Scientist: The target is a DUF6894 domain-containing protein from Pseudomonadota: MPMLYFFNIIEGSVEIPDPEGTDLPSWEAAQEEAAAVVRELSREFPGRFGSRSVLEVVTGCGRRVMALPIRGHWYSLT

The starting design is a 77-residue minibinder: SLKERIERLLEAIYTDPEEAARLKAEVVREATVAEVQAVFEELKEEFRAVESEEGMRDLINLMLLARKIIRDIRAAQ

Folding the sequences together gives this model.
């Protein structure tokens, strides 16, 4: 089912909302997009995101449907 | 220029959704993926120097916008 998905970034007390959202045909497409966004953020902003930073995906009705850690797990964290 | 349209688009997505939609449609209609990527790389360099919450927000929104525009260009081809 096509829905509008918002890809919001949460970094501690800072929230960076997705102002437009993206129409995607399914939850699976939203998951693929979220994973791709996280990979791109990690690559473009190395060292800028803490280990608790997440990409939160919210639907147009406001339901939170997934959250992905932005920072890749590196052995240096634990 | 394409860069100027994308800069206006970044400002408009918060304040004027109708203008943002028009600007995005113009970019999708008129630009190639390569041209959009080049502009986004240039703007990322400019925004990366900013060490504020606003600068970080702009960089992140720029990346999301790039993904949306490129998706739309490819869908139109």

Where do they meet?

Colleague: The binder, mainly through its fourth helix, covers a site with a hydrophobic part, including the target's Ile9, Ile16, Leu41 and Phe45, and an acidic part, including Asp18, Glu20, Glu33, Glu40 and Glu44. All the structures and binding effects here are computed rather than measured.

Scientist: Take M63L/K68Y, in helix 4. Met63 lies against the target's Glu40, Leu41, Glu44 and Phe45, while Lys68 forms salt bridges with its Asp18 and Glu20.

Colleague: Predicted affinity is about level with the start. Leucine keeps only the Glu40 contact. Tyrosine gives up the salt bridges but hydrogen-bonds to Asp18 and rests on Gly21 and Thr22, so gains may offset losses.

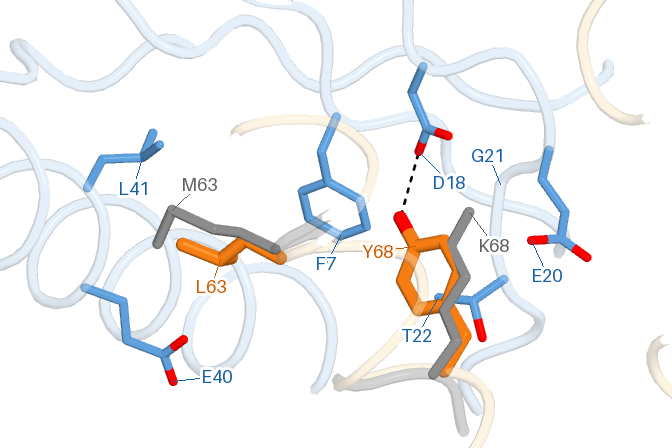
M63L/K68Y near the target's Asp18, Glu20 and Glu40, with old side chains gray, new ones orange and target residues blue. These views use one predicted model apiece and draw its polar contacts as dashes; the discussion ignores those that don't recur across predictions.

Scientist: What about R48K? In helix 3, Arg48 binds both the side chain and the backbone of the target's Glu44.

Colleague: The modelled interaction hardly changes. Lysine keeps the salt bridge without the backbone hydrogen bond, suggesting that bond adds little.

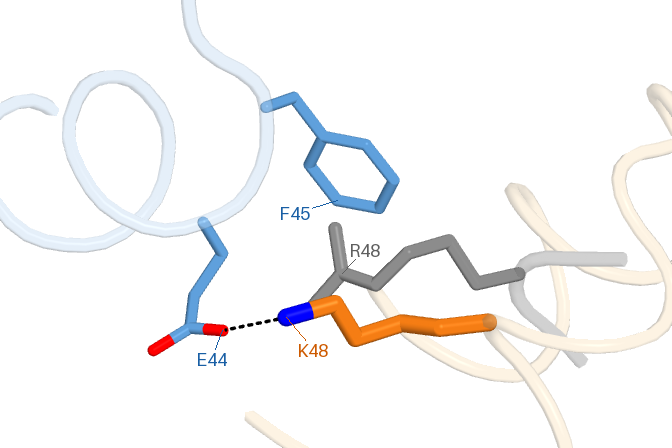
R48K beside the target's Glu44 and Phe45.

Scientist: And I13F/K44E? Ile13, in helix 1, touches the target's Pro19 and Glu20. Lys44, in helix 3, pairs with the target's Glu44.

Colleague: Predicted affinity holds steady. Phenylalanine covers the same residues, while the new glutamate faces a like charge. A fresh hydrogen bond from the binder's Tyr14 to the backbone of the target's Pro17 might compensate.

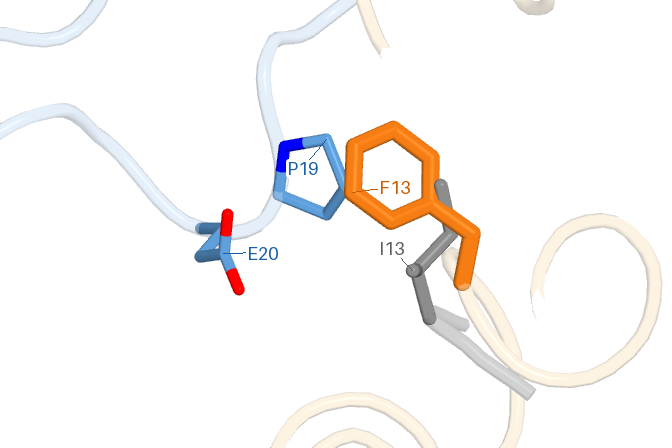
I13F with the target's Pro19 and Glu20.

Scientist: How does I13E/E53R fare? Ile13 sits on that same loop, and Glu53, in helix 4, only grazes the target's Val14.

Colleague: There is no real shift in predicted affinity. Glu13 still touches the target's Pro19, despite approaching the negative Glu20, and Arg53 stays peripheral. Position 13 seems forgiving.

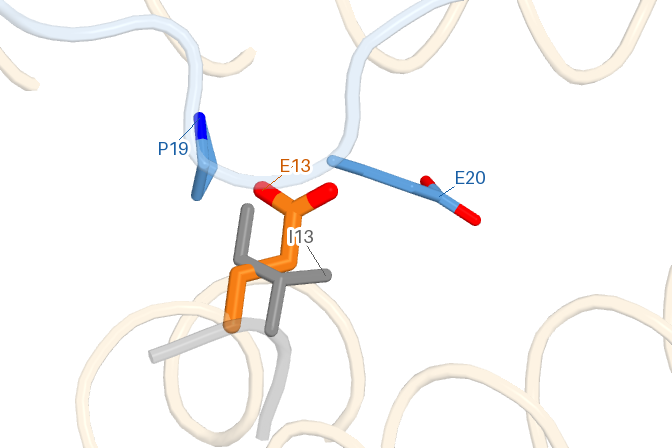
I13E next to the target's Pro19 and Glu20.

Scientist: Consider L64A/L65F, in helix 4. Leu64 nestles against the target's Asp18 and Val37, while Leu65 brushes its Glu20.

Colleague: The modelled interaction gets weaker. Alanine makes no lasting contact, and phenylalanine engages Glu20 no more than leucine does. Lost packing at 64 is the likely cause, though the swaps aren't separated.

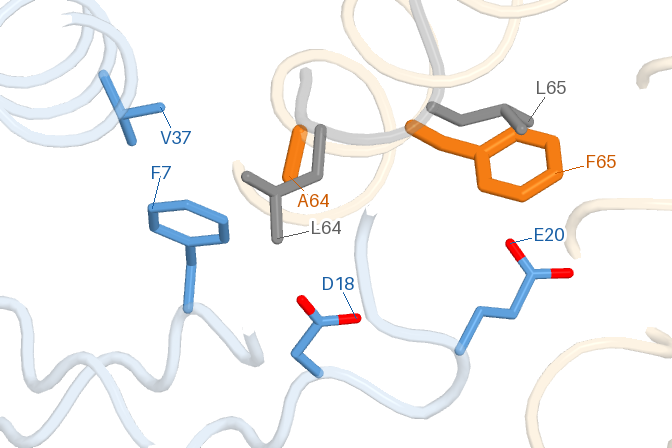
L64A/L65F among the target's Phe7, Asp18, Glu20 and Val37.

Scientist: What happens with I13L/L59P? Ile13 meets the target's Pro19 and Glu20, and Leu59, in helix 4, leans on its Phe45.

Colleague: Predicted affinity is much the same. Both new residues keep those contacts, although the binder's Arg48 loses its salt bridge. Proline usually disrupts helices, so I wouldn't generalize from this tolerance.

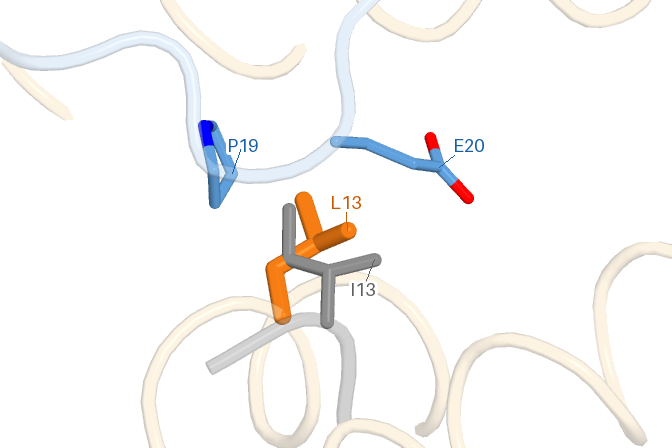
I13L against the target's Pro19 and Glu20.

Scientist: Then K24N/R67N? Lys24, in helix 2, pairs with the target's Glu20. Arg67, in helix 4, bridges its Glu33 and Glu40.

Colleague: This design has lower predicted affinity. Asn24 loses touch with the target, Asn67 offers only neutral hydrogen bonds to its two glutamates, and the binder's Lys68 lets go of the target's Asp18. Removing positive charge opposite an acidic surface probably hurts, but either swap could be responsible.

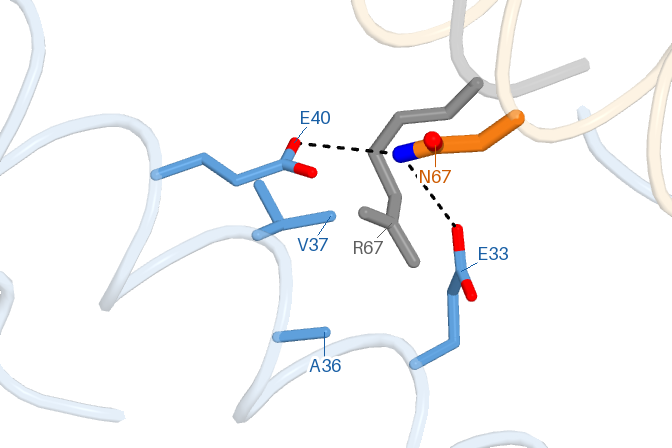
R67N near the target's Glu33, Val37 and Glu40.

Scientist: What does A49K do? Ala49, in helix 3, has no consistent contact with the target.

Colleague: It leaves the modelled interaction essentially unchanged. Lysine finds no partner either, so extra positive charge apparently does little out of reach of an acid.

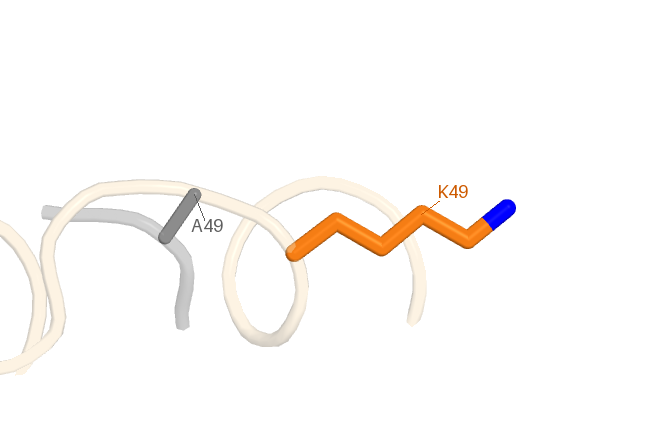
A49K, with no target residue near enough to show.

Scientist: And R67H alone, replacing the arginine that bridges the target's Glu33 and Glu40?

Colleague: Predicted affinity is lower. Histidine hydrogen-bonds to both and adds packing against Ala36 and Val37, but it is shorter and mostly neutral. This swap isolates position 67, and suggests that those contacts cannot replace the salt bridges.

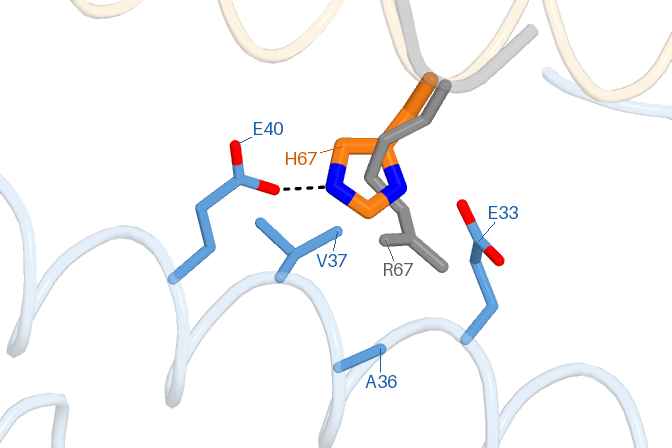
R67H with the target's Glu33, Ala36, Val37 and Glu40.

Scientist: How about A20K/R67N? Ala20, in helix 2, scarcely reaches the target's Glu20, and Arg67 again starts between its Glu33 and Glu40.

Colleague: The modelled interaction weakens. Lys20 gains a salt bridge to the target's Glu20, while Asn67 keeps just a hydrogen bond to Glu33. A new charge pair elsewhere doesn't seem to make up for the arginine.

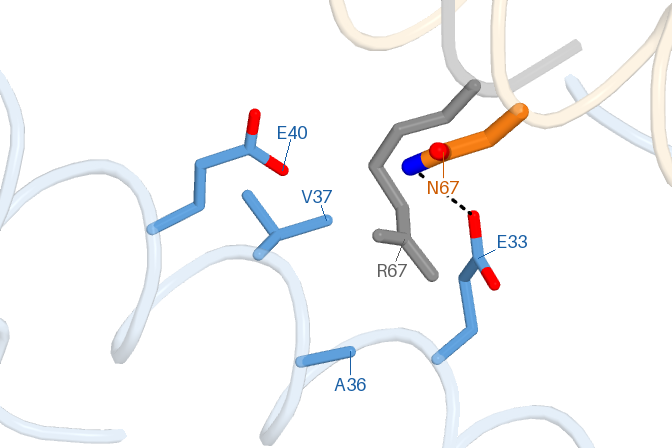
R67N facing the target's Glu33 and Glu40.

Scientist: What of K24R, where the binder's lysine pairs with the target's Glu20?

Colleague: Predicted affinity stays put. Arginine makes the same salt bridge, so either positive side chain appears to serve.

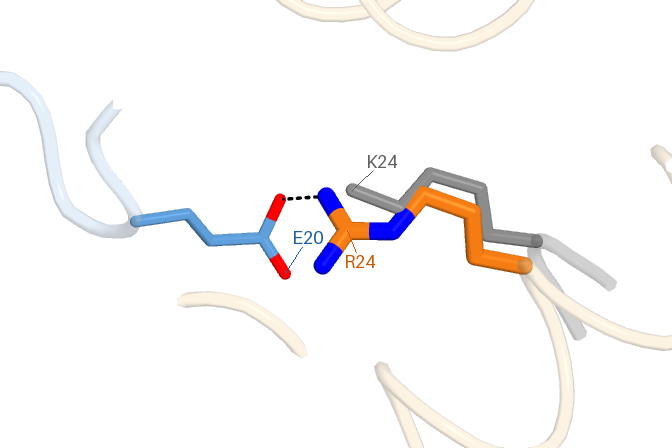
K24R beside the target's Glu20.

Scientist: Take L59F/K68L. Leu59 touches the target's Phe45. Lys68 holds its Asp18 and Glu20 and hydrogen-bonds to the Gly21 backbone.

Colleague: Predicted affinity is far lower, and the binder's placement is too uncertain to read new contacts. Leucine can supply neither charge nor side-chain hydrogen bonds to that loop, unlike the earlier tyrosine, which keeps a polar link. That may explain the drop, but the bulkier Phe59 could also contribute.

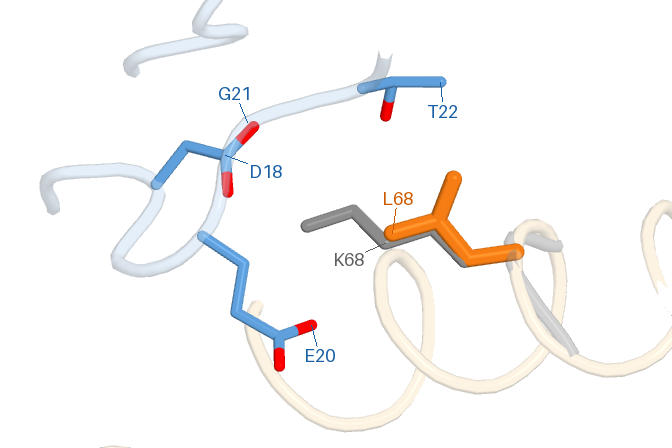
K68L laid onto the earlier design's pose, near the target's Asp18, Glu20, Gly21 and Thr22.

Scientist: And E53Q/K68R? Glu53 skims the target's Val14, while Lys68 grips the same acidic loop.

Colleague: The modelled interaction gets stronger, and this replaces the start as the best design so far. Arg68 keeps the links to the target's Asp18, Glu20 and Gly21, lies along the loop and adds a hydrogen bond to Thr22. Gln53 makes no stable contact. Arginine's broad charged tip is the likelier contributor, although removing a negative charge could help too.

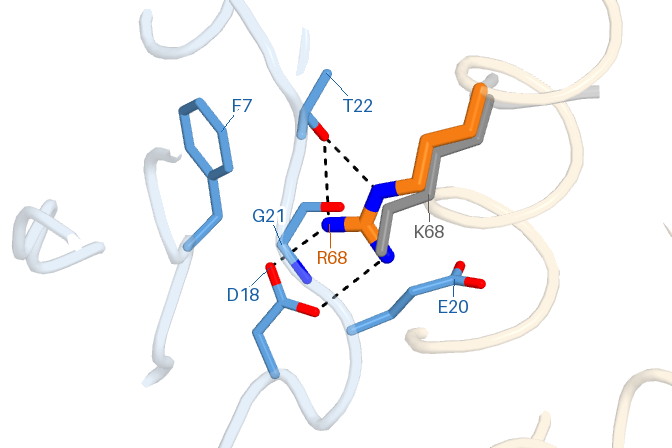
K68R with the target's Asp18, Glu20, Gly21 and Thr22.

Scientist: With those swaps kept, what about M63Y? Met63 now rests on the target's Glu40 and Leu41.

Colleague: Against the best design so far, predicted affinity is lower. Tyrosine keeps both contacts and also reaches Glu44 and Phe45, so the contacts don't explain the loss. Touching more of the target need not mean fitting it better.

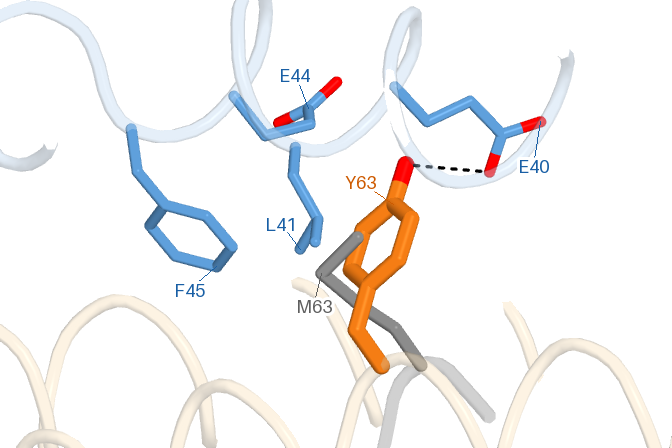
M63Y among the target's Glu40, Leu41, Glu44 and Phe45.

Scientist: What does I60Y do? Ile60, in helix 4, sits against the target's Ile9, Leu41 and Phe45.

Colleague: Predicted affinity is higher, making this the best design so far. Tyrosine packs against Ile9, Ile16 and Leu41 and hydrogen-bonds to the backbone of the target's Phe7. A hydrophobic ring with a polar tip plausibly suits this patch, where an oily surface adjoins an available backbone group. The gain comes even though the binder's Leu64 loses some packing and Arg68 loses a salt bridge.

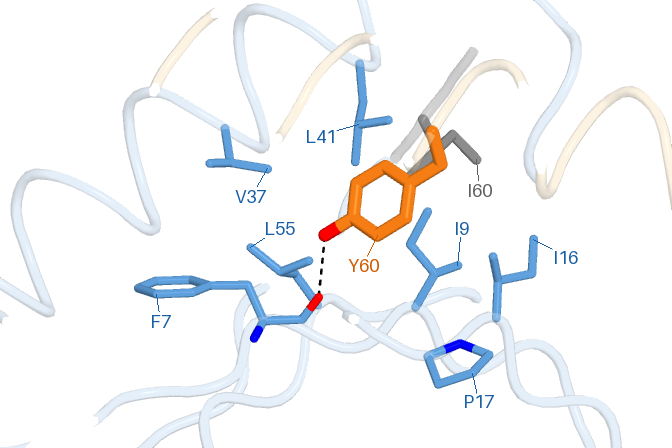
I60Y with the target's Phe7, Ile9, Ile16 and Leu41.

Scientist: Keeping Tyr60, how does K44E fare alone? The binder's Lys44 still pairs with the target's Glu44.

Colleague: The modelled interaction is weaker than in the best design so far. The new glutamate touches the target's Phe45 but sits near its Glu40 and Glu44, so repulsion likely replaces attraction. The same swap is tolerated alongside I13F in the starting design, so its cost seems to depend on context.

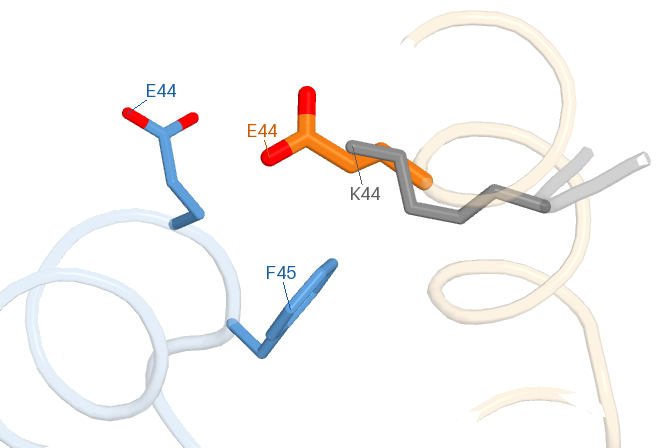
K44E near the target's Glu44 and Phe45, with the old binder laid onto the new pose.

Scientist: And I13L/F40K? Ile13 touches the target's Pro19 and Glu20, while Phe40, in helix 3, has no persistent target contact.

Colleague: Predicted affinity rises above that of the best design so far, and both swaps stay. Leu13 keeps the old contacts. Lys40 forms a salt bridge with the target's Glu40, as the binder's Lys44 now does too. Since the earlier design containing I13L shows no gain, the added charge is the likelier cause, though it isn't tested alone.

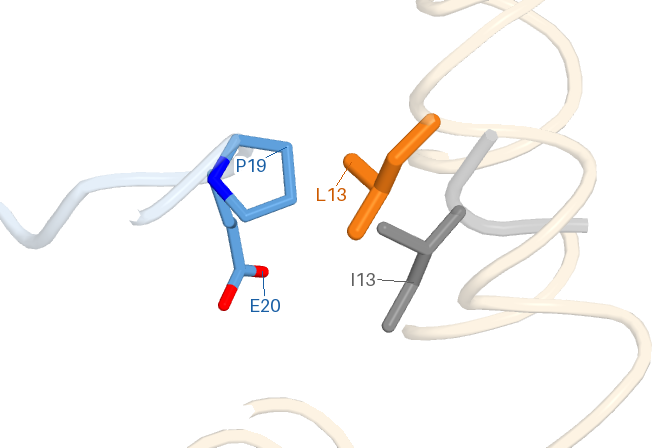
I13L beside the target's Pro19 and Glu20.

Scientist: Which design comes out on top overall?

Colleague: That one, carrying I13L/F40K/E53Q/I60Y/K68R. Its predicted affinity is far higher than the start's, and its modelled interface is a confident one.

Its sequence is: SLKERIERLLEALYTDPEEAARLKAEVVREATVAEVQAVKEELKEEFRAVESQEGMRDLYNLMLLARRIIRDIRAAQ

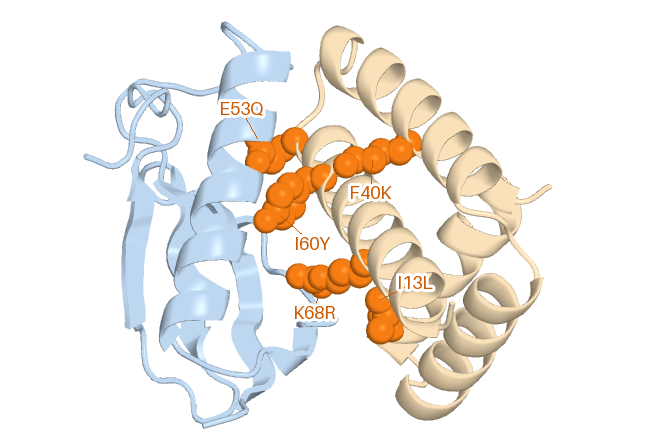
The final complex, with the target pale blue, the binder pale orange and side chains that differ from the start as orange spheres.

Scientist: So what does this target want from a binder?

Colleague: The predictions favor a close hydrophobic fit flanked by positive charges, with helix 4 at the center. Tyrosine at binder position 60 covers the target's Ile9, Ile16 and Leu41 while bonding to its Phe7 backbone. Nearby, they favor keeping leucine at 64 and a slimmer side chain than tyrosine at 63.

For the acidic surface, they favor arginine at 67, facing the target's Glu33, and arginine at 68, holding the loop from Asp18 to Thr22. Lysines at binder positions 40 and 44 complement the target's Glu40 and Glu44. Lysine and arginine serve about equally at binder positions 24 and 48, and position 13 accepts varied side chains.

They argue against short, neutral replacements at 67 and against an acid at 44 once Tyr60 and Arg68 are present. Alanine at 64 and leucine at 68 also look risky, although each appears only in a paired swap. Added positive charge seems useful where it can reach an acidic partner, and even there it is not predicted to make up for losing Arg67.